Designing a minibinder against a GTP cyclohydrolase 1 type 2 homolog

The target is a GTP cyclohydrolase 1 type 2 homolog from Syntrophobacteraceae, and the sequence used here may cover just one domain of the protein.

Target sequence: MERPPCFYGEAVMIKVRTVIDWLDAYAPFQFAASWDNSGLQVGDPEAPVDRLLVALDITQATLEEAHRLGCQCLVAHHPLIFQPVKSVRTDAYPGKLIHRAVRDGIHLVAAHTNLDAAIEGTNRVLAETFALSITGPMEREPRWDGHERYGGMGCIGSLDQAERFSEFVDRLSAVLAPARLRAVGDPERRVRRVAVCSGSGGSLLQAALAAACDVFVTGDLKYHEARYAQEEGLNLVDVGHFASERLMVAPLADHLALRAQRERAALSVYKAERERDPFWYPEPDV

The starting binder has 65 residues, with two helices joined by a loop: SQEEYDRRLSSLKVENFRLKEGPDFVEDITINAGHPDWFDPEFYQEILDAYNETSRQIAELEASQ

The predicted pose of the binder on its target:
Amino acid sequence: MERPPCFYGEAVMIKVRTVIDWLDAYAPFQFAASWDNSGLQVGDPEAPVDRLLVALDITQATLEEAHRLGCQCLVAHHPLIFQPVKSVRTDAYPGKLIHRAVRDGIHLVAAHTNLDAAIEGTNRVLAETFALSITGPMEREPRWDGHERYGGMGCIGSLDQAERFSEFVDRLSAVLAPARLRAVGDPERRVRRVAVCSGSGGSLLQAALAAACDVFVTGDLKYHEARYAQEEGLNLVDVGHFASERLMVAPLADHLALRAQRERAALSVYKAERERDPFWYPEPDV
Amino acid sequence: SQEEYDRRLSSLKVENFRLKEGPDFVEDITINAGHPDWFDPEFYQEILDAYNETSRQIAELEASQ
Repeated sequence: MERPPCFYGEAVMIKVRTVIDWLDAYAPFQFAASWDNSGLQVGDPEAPVDRLLVALDITQATLEEAHRLGCQCLVAHHPLIFQPVKSVRTDAYPGKLIHRAVRDGIHLVAAHTNLDAAIEGTNRVLAETFALSITGPMEREPRWDGHERYGGMGCIGSLDQAERFSEFVDRLSAVLAPARLRAVGDPERRVRRVAVCSGSGGSLLQAALAAACDVFVTGDLKYHEARYAQEEGLNLVDVGHFASERLMVAPLADHLALRAQRERAALSVYKAERERDPFWYPEPDV
Repeated sequence: SQEEYDRRLSSLKVENFRLKEGPDFVEDITINAGHPDWFDPEFYQEILDAYNETSRQIAELEASQ
């Protein structure tokens, strides 16, 4: 009589609902903006899942990657369904991706503005990438005061040593490897107090000024926001949306994998490896 | 009280920032992504109206000090 194979511990099958519960414990969905659509977007919360992909975006590429890896769930930072969907057509965005997800049995979950507001969310990860000694958020919602998972809007921290702005910019460019970096302000000014906001943080410029930050790092800065900062003497670095947020994929995936290990869940967690900045820049050099 | 003023202003500033993200996000995933026919003007306008209202409330509150 053959004995069954011996496995490390007992593994428990989990459902999409469990992944959602783990995300809610990490970055409570109640922290999401009122207009946001975080959570389960496509699929059945009772469906079994044993392979999960974490990505920044839900795209043809990340759906193909999830399918190739045999994933039943794709956790993304950016929701695919944001506005009411009038149709799910196979010949138009976003319906063609919704249709593909359903066809391939891939459940779509978003952790979006709730993840931006979480204490270990996108802004914390961005600040830690710069080795900042973190002091707090740029803005915070008082009703979440005392909630251990709440981080706030943006992040403020200090460098160990003041450095020239040009040196700071060069280091950010090397660490983030953005498709393009833009900077505003005096390259010779010494900077130490840094504000960061992942994604599109231009409307936090006044918070950075009020906090007496030397520099504000974010993405998607608009011309008039840059002009305003220049006139107020606030140095800026625009690293782009993708470079500022892609950093969250690994920590989020690692958190879910660690949680699965602690719960003895039969779950493999993958990090998307085929994501690229949608922008490219034809300028070689002059 | 000063504490009530500070909490109200902070809450309005957070809400205002997050409402600004909404119109920017809608534009990015529709018009800027080349999908203008997916743009929902009523949904967009509702978020924009809320953003403008919170901006107005911030201005009033700051002027009252």

The site is made mostly of target loops. The binder's first helix runs past target residues Glu139 to Asp145, Met153 and Phe31 to Trp35, and on toward Phe82. Its loop lies by the target's Gln83, Tyr93 and Pro94, and its second helix returns toward Trp35.

All structures and binding outcomes described here are computed, not measured. Each round is compared with the reference, the best design up to that point, and substitutions always refer to the binder.

1. Predicted binding of the target after p.Arg18Tyr deteriorates. In the reference, Arg18 reaches from the first helix to hydrogen-bond with the backbone of target Phe31 and Thr113, and packs against Ala32, Ala33 and Met153. The tyrosine variant cannot be placed with confidence, so its contacts are unknown. A rigid aromatic ring is probably a poor stand-in for a flexible chain tipped with hydrogen-bond donors.

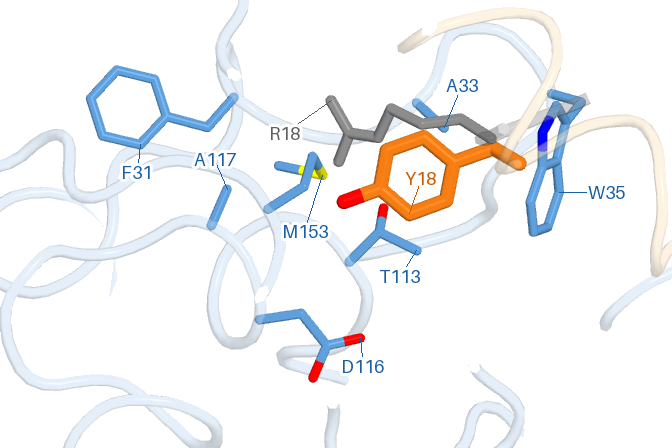
The p.Arg18Tyr substitution near target Phe31, Trp35, Thr113 and Met153, with the old side chain in gray, the new one in orange and target residues in blue. The close-ups each come from a single predicted structure, whose polar contacts are dashed; the discussion ignores those that don't recur across predictions.

2. Binding is evaluated for p.Trp38Tyr, which is predicted to help. Trp38, in the binder's loop, rests on target Pro94 and hydrogen-bonds to Gln83 through its own backbone. Tyrosine keeps these contacts, adds packing against Phe82, Gln83, Val85 and Tyr93, and hydrogen-bonds to the backbone of Leu80 and Phe82. The smaller ring and its hydroxyl seem to settle well into this target loop. The variant becomes the reference.

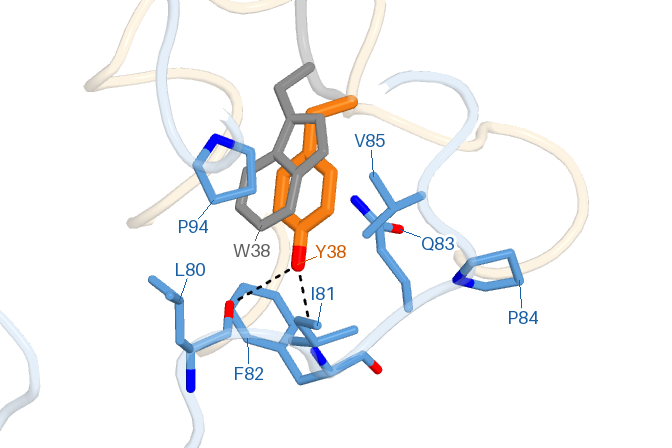
The p.Trp38Tyr substitution beside target Leu80, Phe82, Gln83, Val85 and Pro94.

3. The p.Ile47Val variant shows much poorer predicted binding. Ile47, in the second helix, packs against target Trp35, and with valine the model finds no reliable arrangement of the complex. Valine is only one carbon smaller, so the effect is striking. It may fall short of the tryptophan ring or support the binder's helices less well, but the contacts cannot settle which.

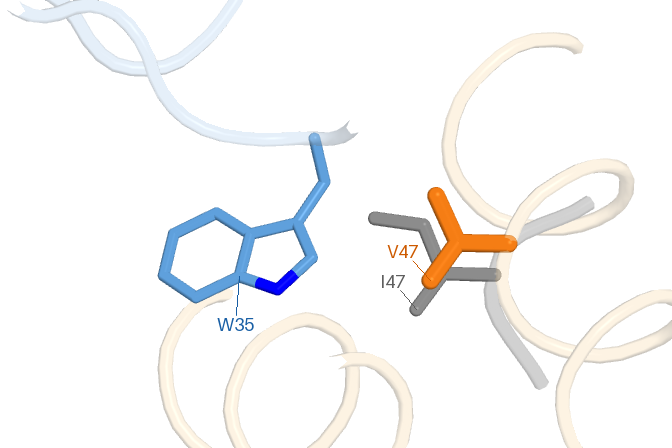
The p.Ile47Val substitution next to target Trp35.

4. After p.Arg7Leu/p.Val14Ala/p.Arg18Ala, predicted binding deteriorates sharply. All three positions face the target from the first helix. In the reference, Arg7 forms a salt bridge with target Asp145, Val14 packs on Glu139, Arg140, Glu141 and Met153, and Arg18 bonds to the target backbone. The variant has no dependable pose. Removing charge and bulk along one face plausibly weakens its grip, though no single substitution can be blamed.

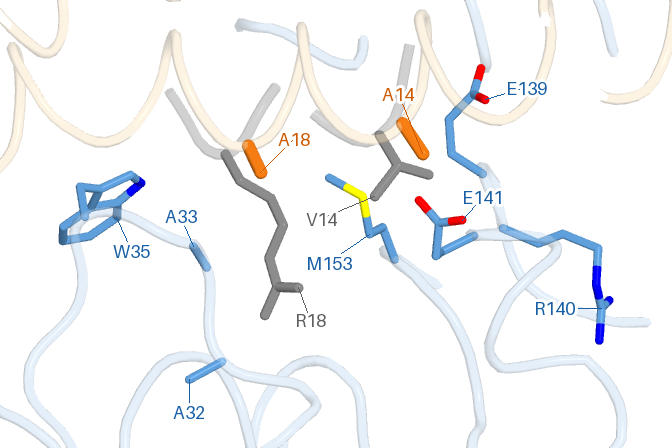
The p.Val14Ala and p.Arg18Ala substitutions with target Ala32, Ala33, Trp35, Glu139 to Glu141 and Met153.

5. Next comes p.Arg18Lys, which is predicted to hurt binding badly. Lysine preserves the positive charge, yet the binder again cannot be positioned confidently. Its single amino group cannot spread hydrogen bonds as arginine's broad, flat guanidinium group does. This suggests that the backbone of target Phe31 and Thr113 calls for a particular geometry as well as a charge.

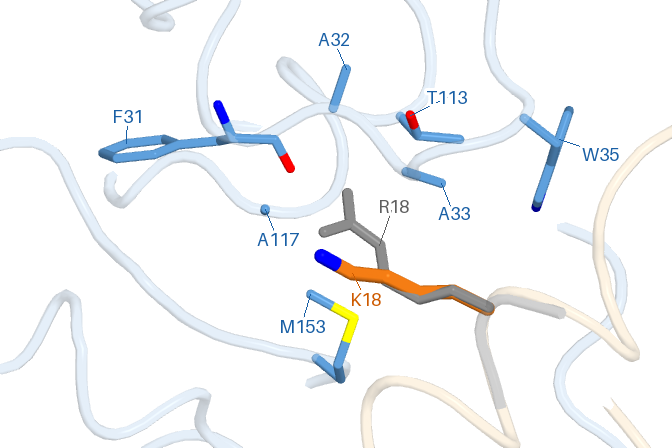
The p.Arg18Lys variant laid onto the earlier design's pose, near target Phe31, Ala33, Trp35 and Thr113.

6. The p.Tyr38Ile variant shows far poorer computed binding. Isoleucine still touches target Tyr93 and Pro94, and the backbone bond to Gln83 survives. Gone are the hydrogen bonds to Leu80 and Phe82 and the packing on Phe82, Gln83 and Val85. Elsewhere, binder Phe25 loses target Pro79 while binder Phe17 picks up Ser203. A short, branched side chain apparently cannot fill the space as an aromatic ring does.

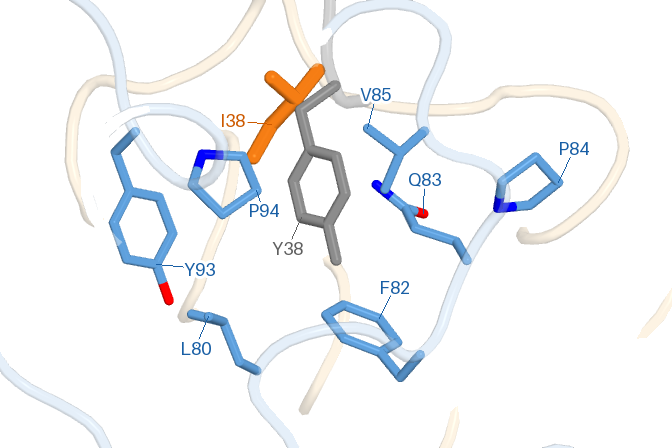
The p.Tyr38Ile substitution among target Leu80, Phe82, Gln83, Val85, Tyr93 and Pro94.

7. Modelled binding after p.His35Met deteriorates. In the reference, His35 of the binder's loop both packs on target Tyr93 and hydrogen-bonds to its backbone. Methionine keeps the packing but has no side-chain donor, which may explain the decline. Binder Ser11 and Phe25 also lose touch with target Pro142 and Pro79, respectively.

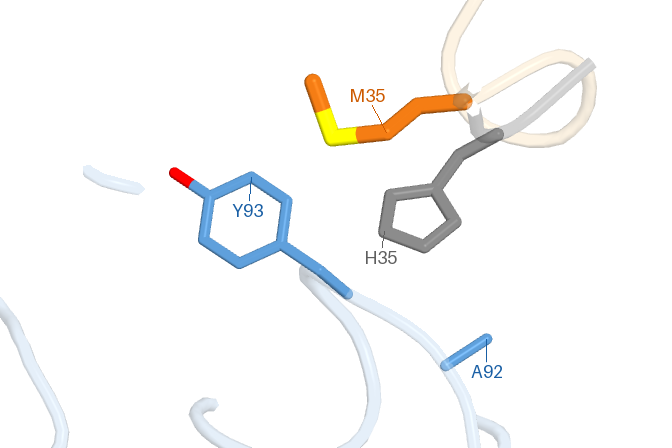
The p.His35Met substitution beside target Ala92 and Tyr93.

8. Binding is evaluated for p.His35Phe, which is also expected to hurt. Phenylalanine offers a flat ring, as histidine does, and packs on target Tyr93, but the hydrogen bond is again missing. Binder Phe25 again loses Pro79, and a new bond from binder Tyr38 to the Gln83 backbone does not make up the difference. Together with round 7, this hints that histidine's polar nitrogen is useful here.

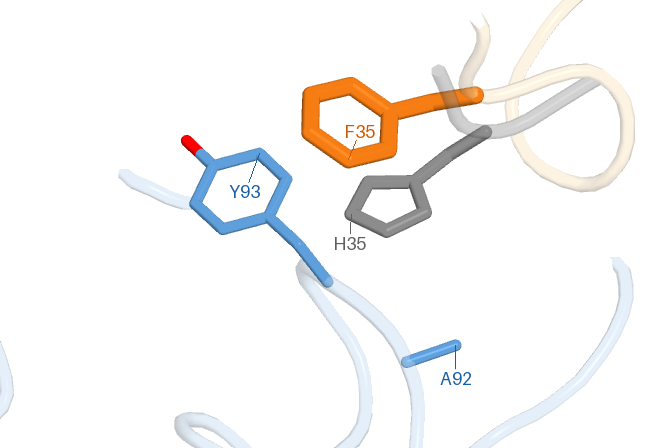
The p.His35Phe substitution beside target Ala92 and Tyr93.

9. The p.Lys13Arg/p.Leu19Asn/p.Gln65Arg variant shows poorer predicted binding. In the first helix, Arg13 packs on target Glu139 just as lysine does. Leu19 only grazes target Ser34 and Trp35, and asparagine grazes Trp35 alone, while position 65 makes no lasting contact either way. These small differences do not explain the result. Asparagine's low helix propensity could contribute, but this round does not isolate it.

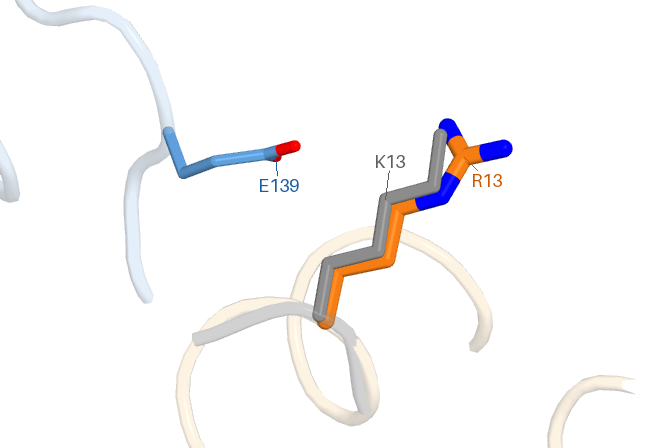
The p.Lys13Arg substitution next to target Glu139.

10. Predicted binding after p.Ser10Asn deteriorates greatly. In the reference, Ser10 of the first helix hydrogen-bonds to the backbone of target Arg140 and packs on Pro142. The asparagine variant yields no trustworthy placement. Although asparagine can also form hydrogen bonds, it may be too large for a spot where the helix passes so close to the target.

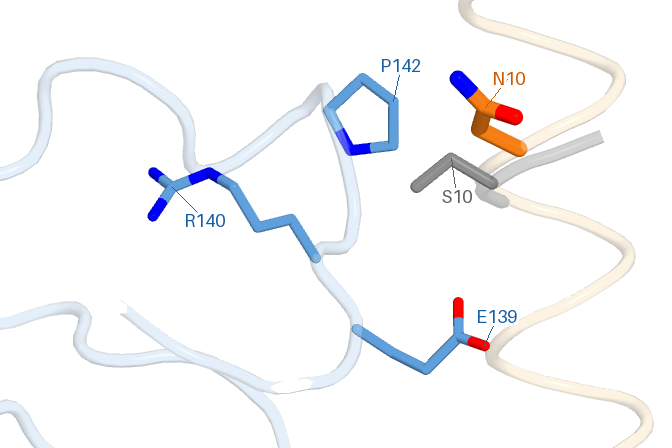
The p.Ser10Asn substitution near target Glu139, Arg140 and Pro142.

11. This round evaluates p.Lys13Arg/p.Pro23Leu/p.Ile29Met, which is predicted to help binding greatly. Arg13 keeps the contact with target Glu139, and position 23 stays clear of the target. Met29 packs on Phe82, whereas isoleucine touches both Phe82 and Tyr93. Around them, binder Phe25 gains target His78, Tyr38 gains a hydrogen bond to the Gln83 backbone and Asp40 packs on Gln83, while Ser11 loses Pro142.

Proline disrupts a helix's hydrogen bonding, so leucine at 23 may steady the first helix, and flexible methionine may let its neighbours settle. Both ideas are inferences, since the substitutions arrive together. All three are carried forward in the new reference.

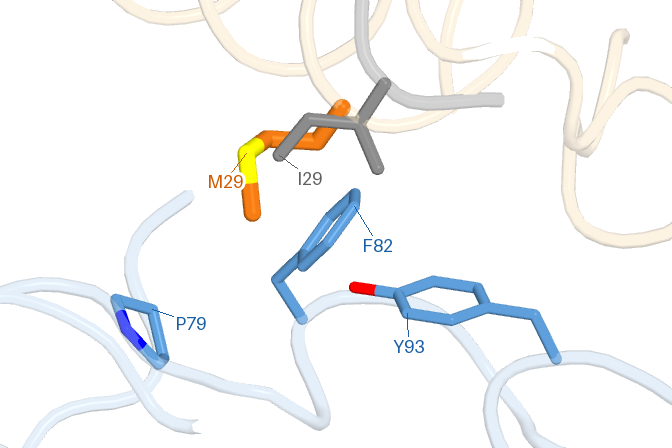
The p.Ile29Met substitution near target Pro79, Phe82 and Tyr93.

12. The p.Tyr38Trp variant shows essentially unchanged predicted binding. Tryptophan gives up tyrosine's hydrogen bonds to the backbone of target Leu80, Phe82 and Gln83, but keeps its packing and extends it to Pro84 and Val85. It touches much more of the loop than it does in the starting design, which may offset the lost bonds. The hydroxyl thus looks dispensable when a ring is well seated. The reference keeps Tyr38.

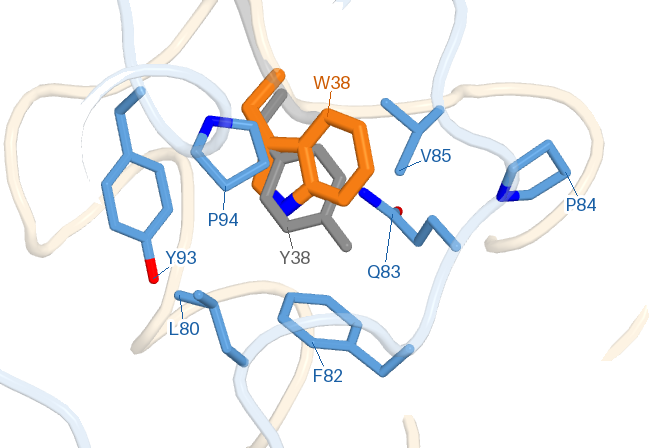
The p.Tyr38Trp substitution with target Leu80, Phe82 to Val85, Tyr93 and Pro94.

13. Computed binding after p.Arg18Lys, now made in the newer reference, deteriorates. This time the complex can be modelled. Lysine packs on target Ala33 and Met153 and keeps the backbone bond to Trp35, but loses Ala32 and the hydrogen bonds to Phe31 and Thr113. Binder Ser10 also loses its bond to Arg140. This supports the reading from round 5 that charge alone is insufficient.

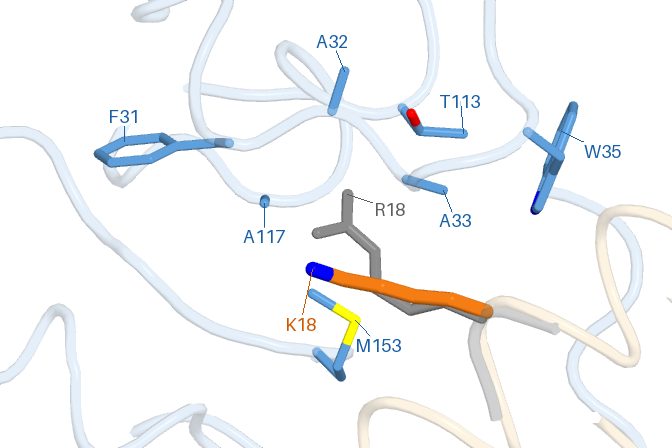
The p.Arg18Lys substitution near target Phe31, Ala32, Ala33, Thr113 and Met153.

14. Binding is evaluated for p.Arg13Tyr, which is predicted neither to help nor to hurt appreciably. Tyrosine packs on target Glu139 as arginine does, although binder Ser10 loses its bond to Arg140. Despite the neighbouring glutamate, position 13 does not appear to need a positive charge. The reference retains arginine.

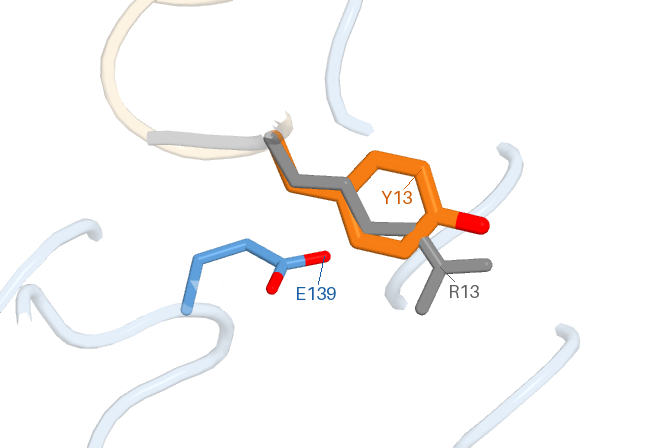
The p.Arg13Tyr substitution next to target Glu139.

15. The p.Arg7Glu/p.Arg18Ala/p.Met29Thr variant shows much poorer modelled binding. Glu7 still packs on target Pro142, but the salt bridge to Asp145 disappears with the reversed charge. Ala18 keeps only its backbone bond to Trp35, and Thr29 still touches Phe82. The earlier rounds make the loss of Arg18 a likely contributor, though the share of each substitution is unknown.

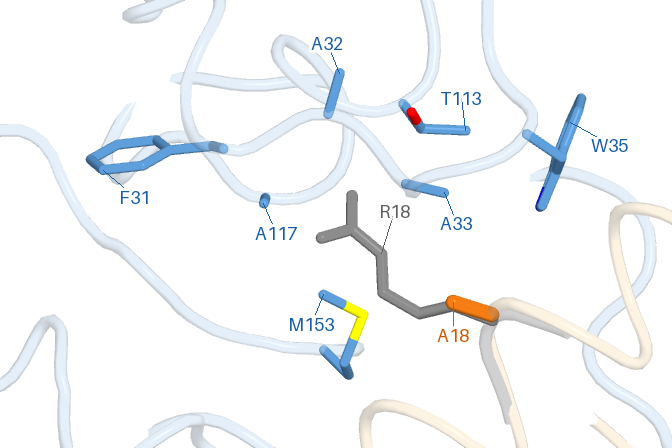
The p.Arg18Ala substitution near target Phe31, Ala32, Ala33, Trp35, Thr113 and Met153.

16. Predicted binding after p.Phe17Trp/p.Asp40Glu/p.Phe43Leu deteriorates. In the first helix, Trp17 keeps target Leu204 but trades Met153 for Ser203. In the loop, the longer Glu40 adds packing on Pro84 and a salt bridge with Lys86. In the second helix, Leu43 keeps Gln83 but loses Trp35, and binder Tyr38 also loses its backbone bond to Gln83. The lost contacts may outweigh the new salt bridge, but the effects cannot be separated.

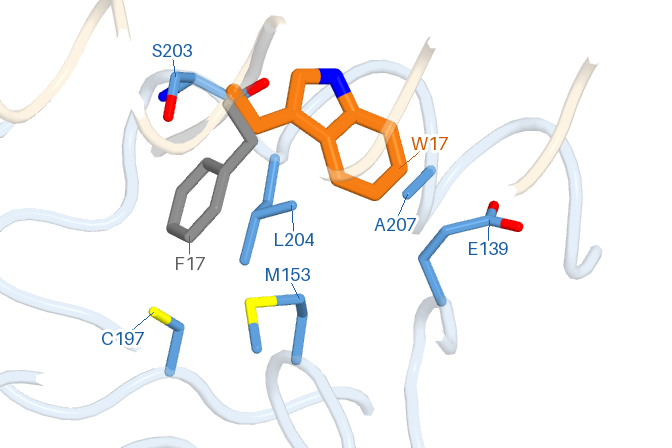
The p.Phe17Trp substitution near target Met153, Cys197, Ser203 and Leu204.

The best design overall comes from round 11 and carries p.Lys13Arg/p.Pro23Leu/p.Ile29Met/p.Trp38Tyr. Its interface is modelled with confidence, and it is predicted to bind far better than the starting design.

Final sequence: SQEEYDRRLSSLRVENFRLKEGLDFVEDMTINAGHPDYFDPEFYQEILDAYNETSRQIAELEASQ

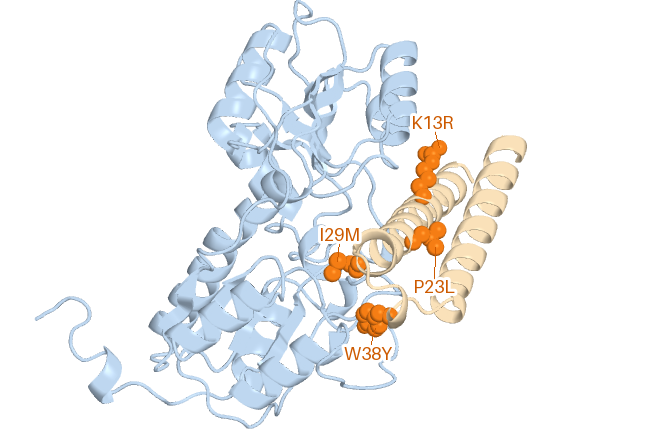
The final complex, with the target in pale blue, the binder in pale orange and side chains that differ from the start as orange spheres.

For this target, the predictions favor a first helix with arginine at 18, bonding to the backbone of target Phe31 and Thr113, and a small serine at 10 beside Arg140 and Pro142. They favor an aromatic ring at 38 against the target's Phe82 loop, histidine at 35 by Tyr93, and isoleucine at 47 on Trp35. Position 13 accepts either arginine or tyrosine.

Leu23 and Met29 are supported only as part of a combination. Binder Arg7, Val14, Phe17 and Phe43 look worth keeping, though none is tested alone. Phe25 packs on target Trp35, His78, Pro79, Phe82 and His112 but is never varied. Also untested are the like charges that remain close together: binder Lys20, Glu21 and Asp28 near target Lys222, Asp116 and Asp220, respectively.

The predictions argue against replacing Arg18, even with lysine, and against asparagine at 10, methionine or phenylalanine at 35, isoleucine at 38 and valine at 47. On this surface, even a chemically conservative substitution can carry a large predicted cost.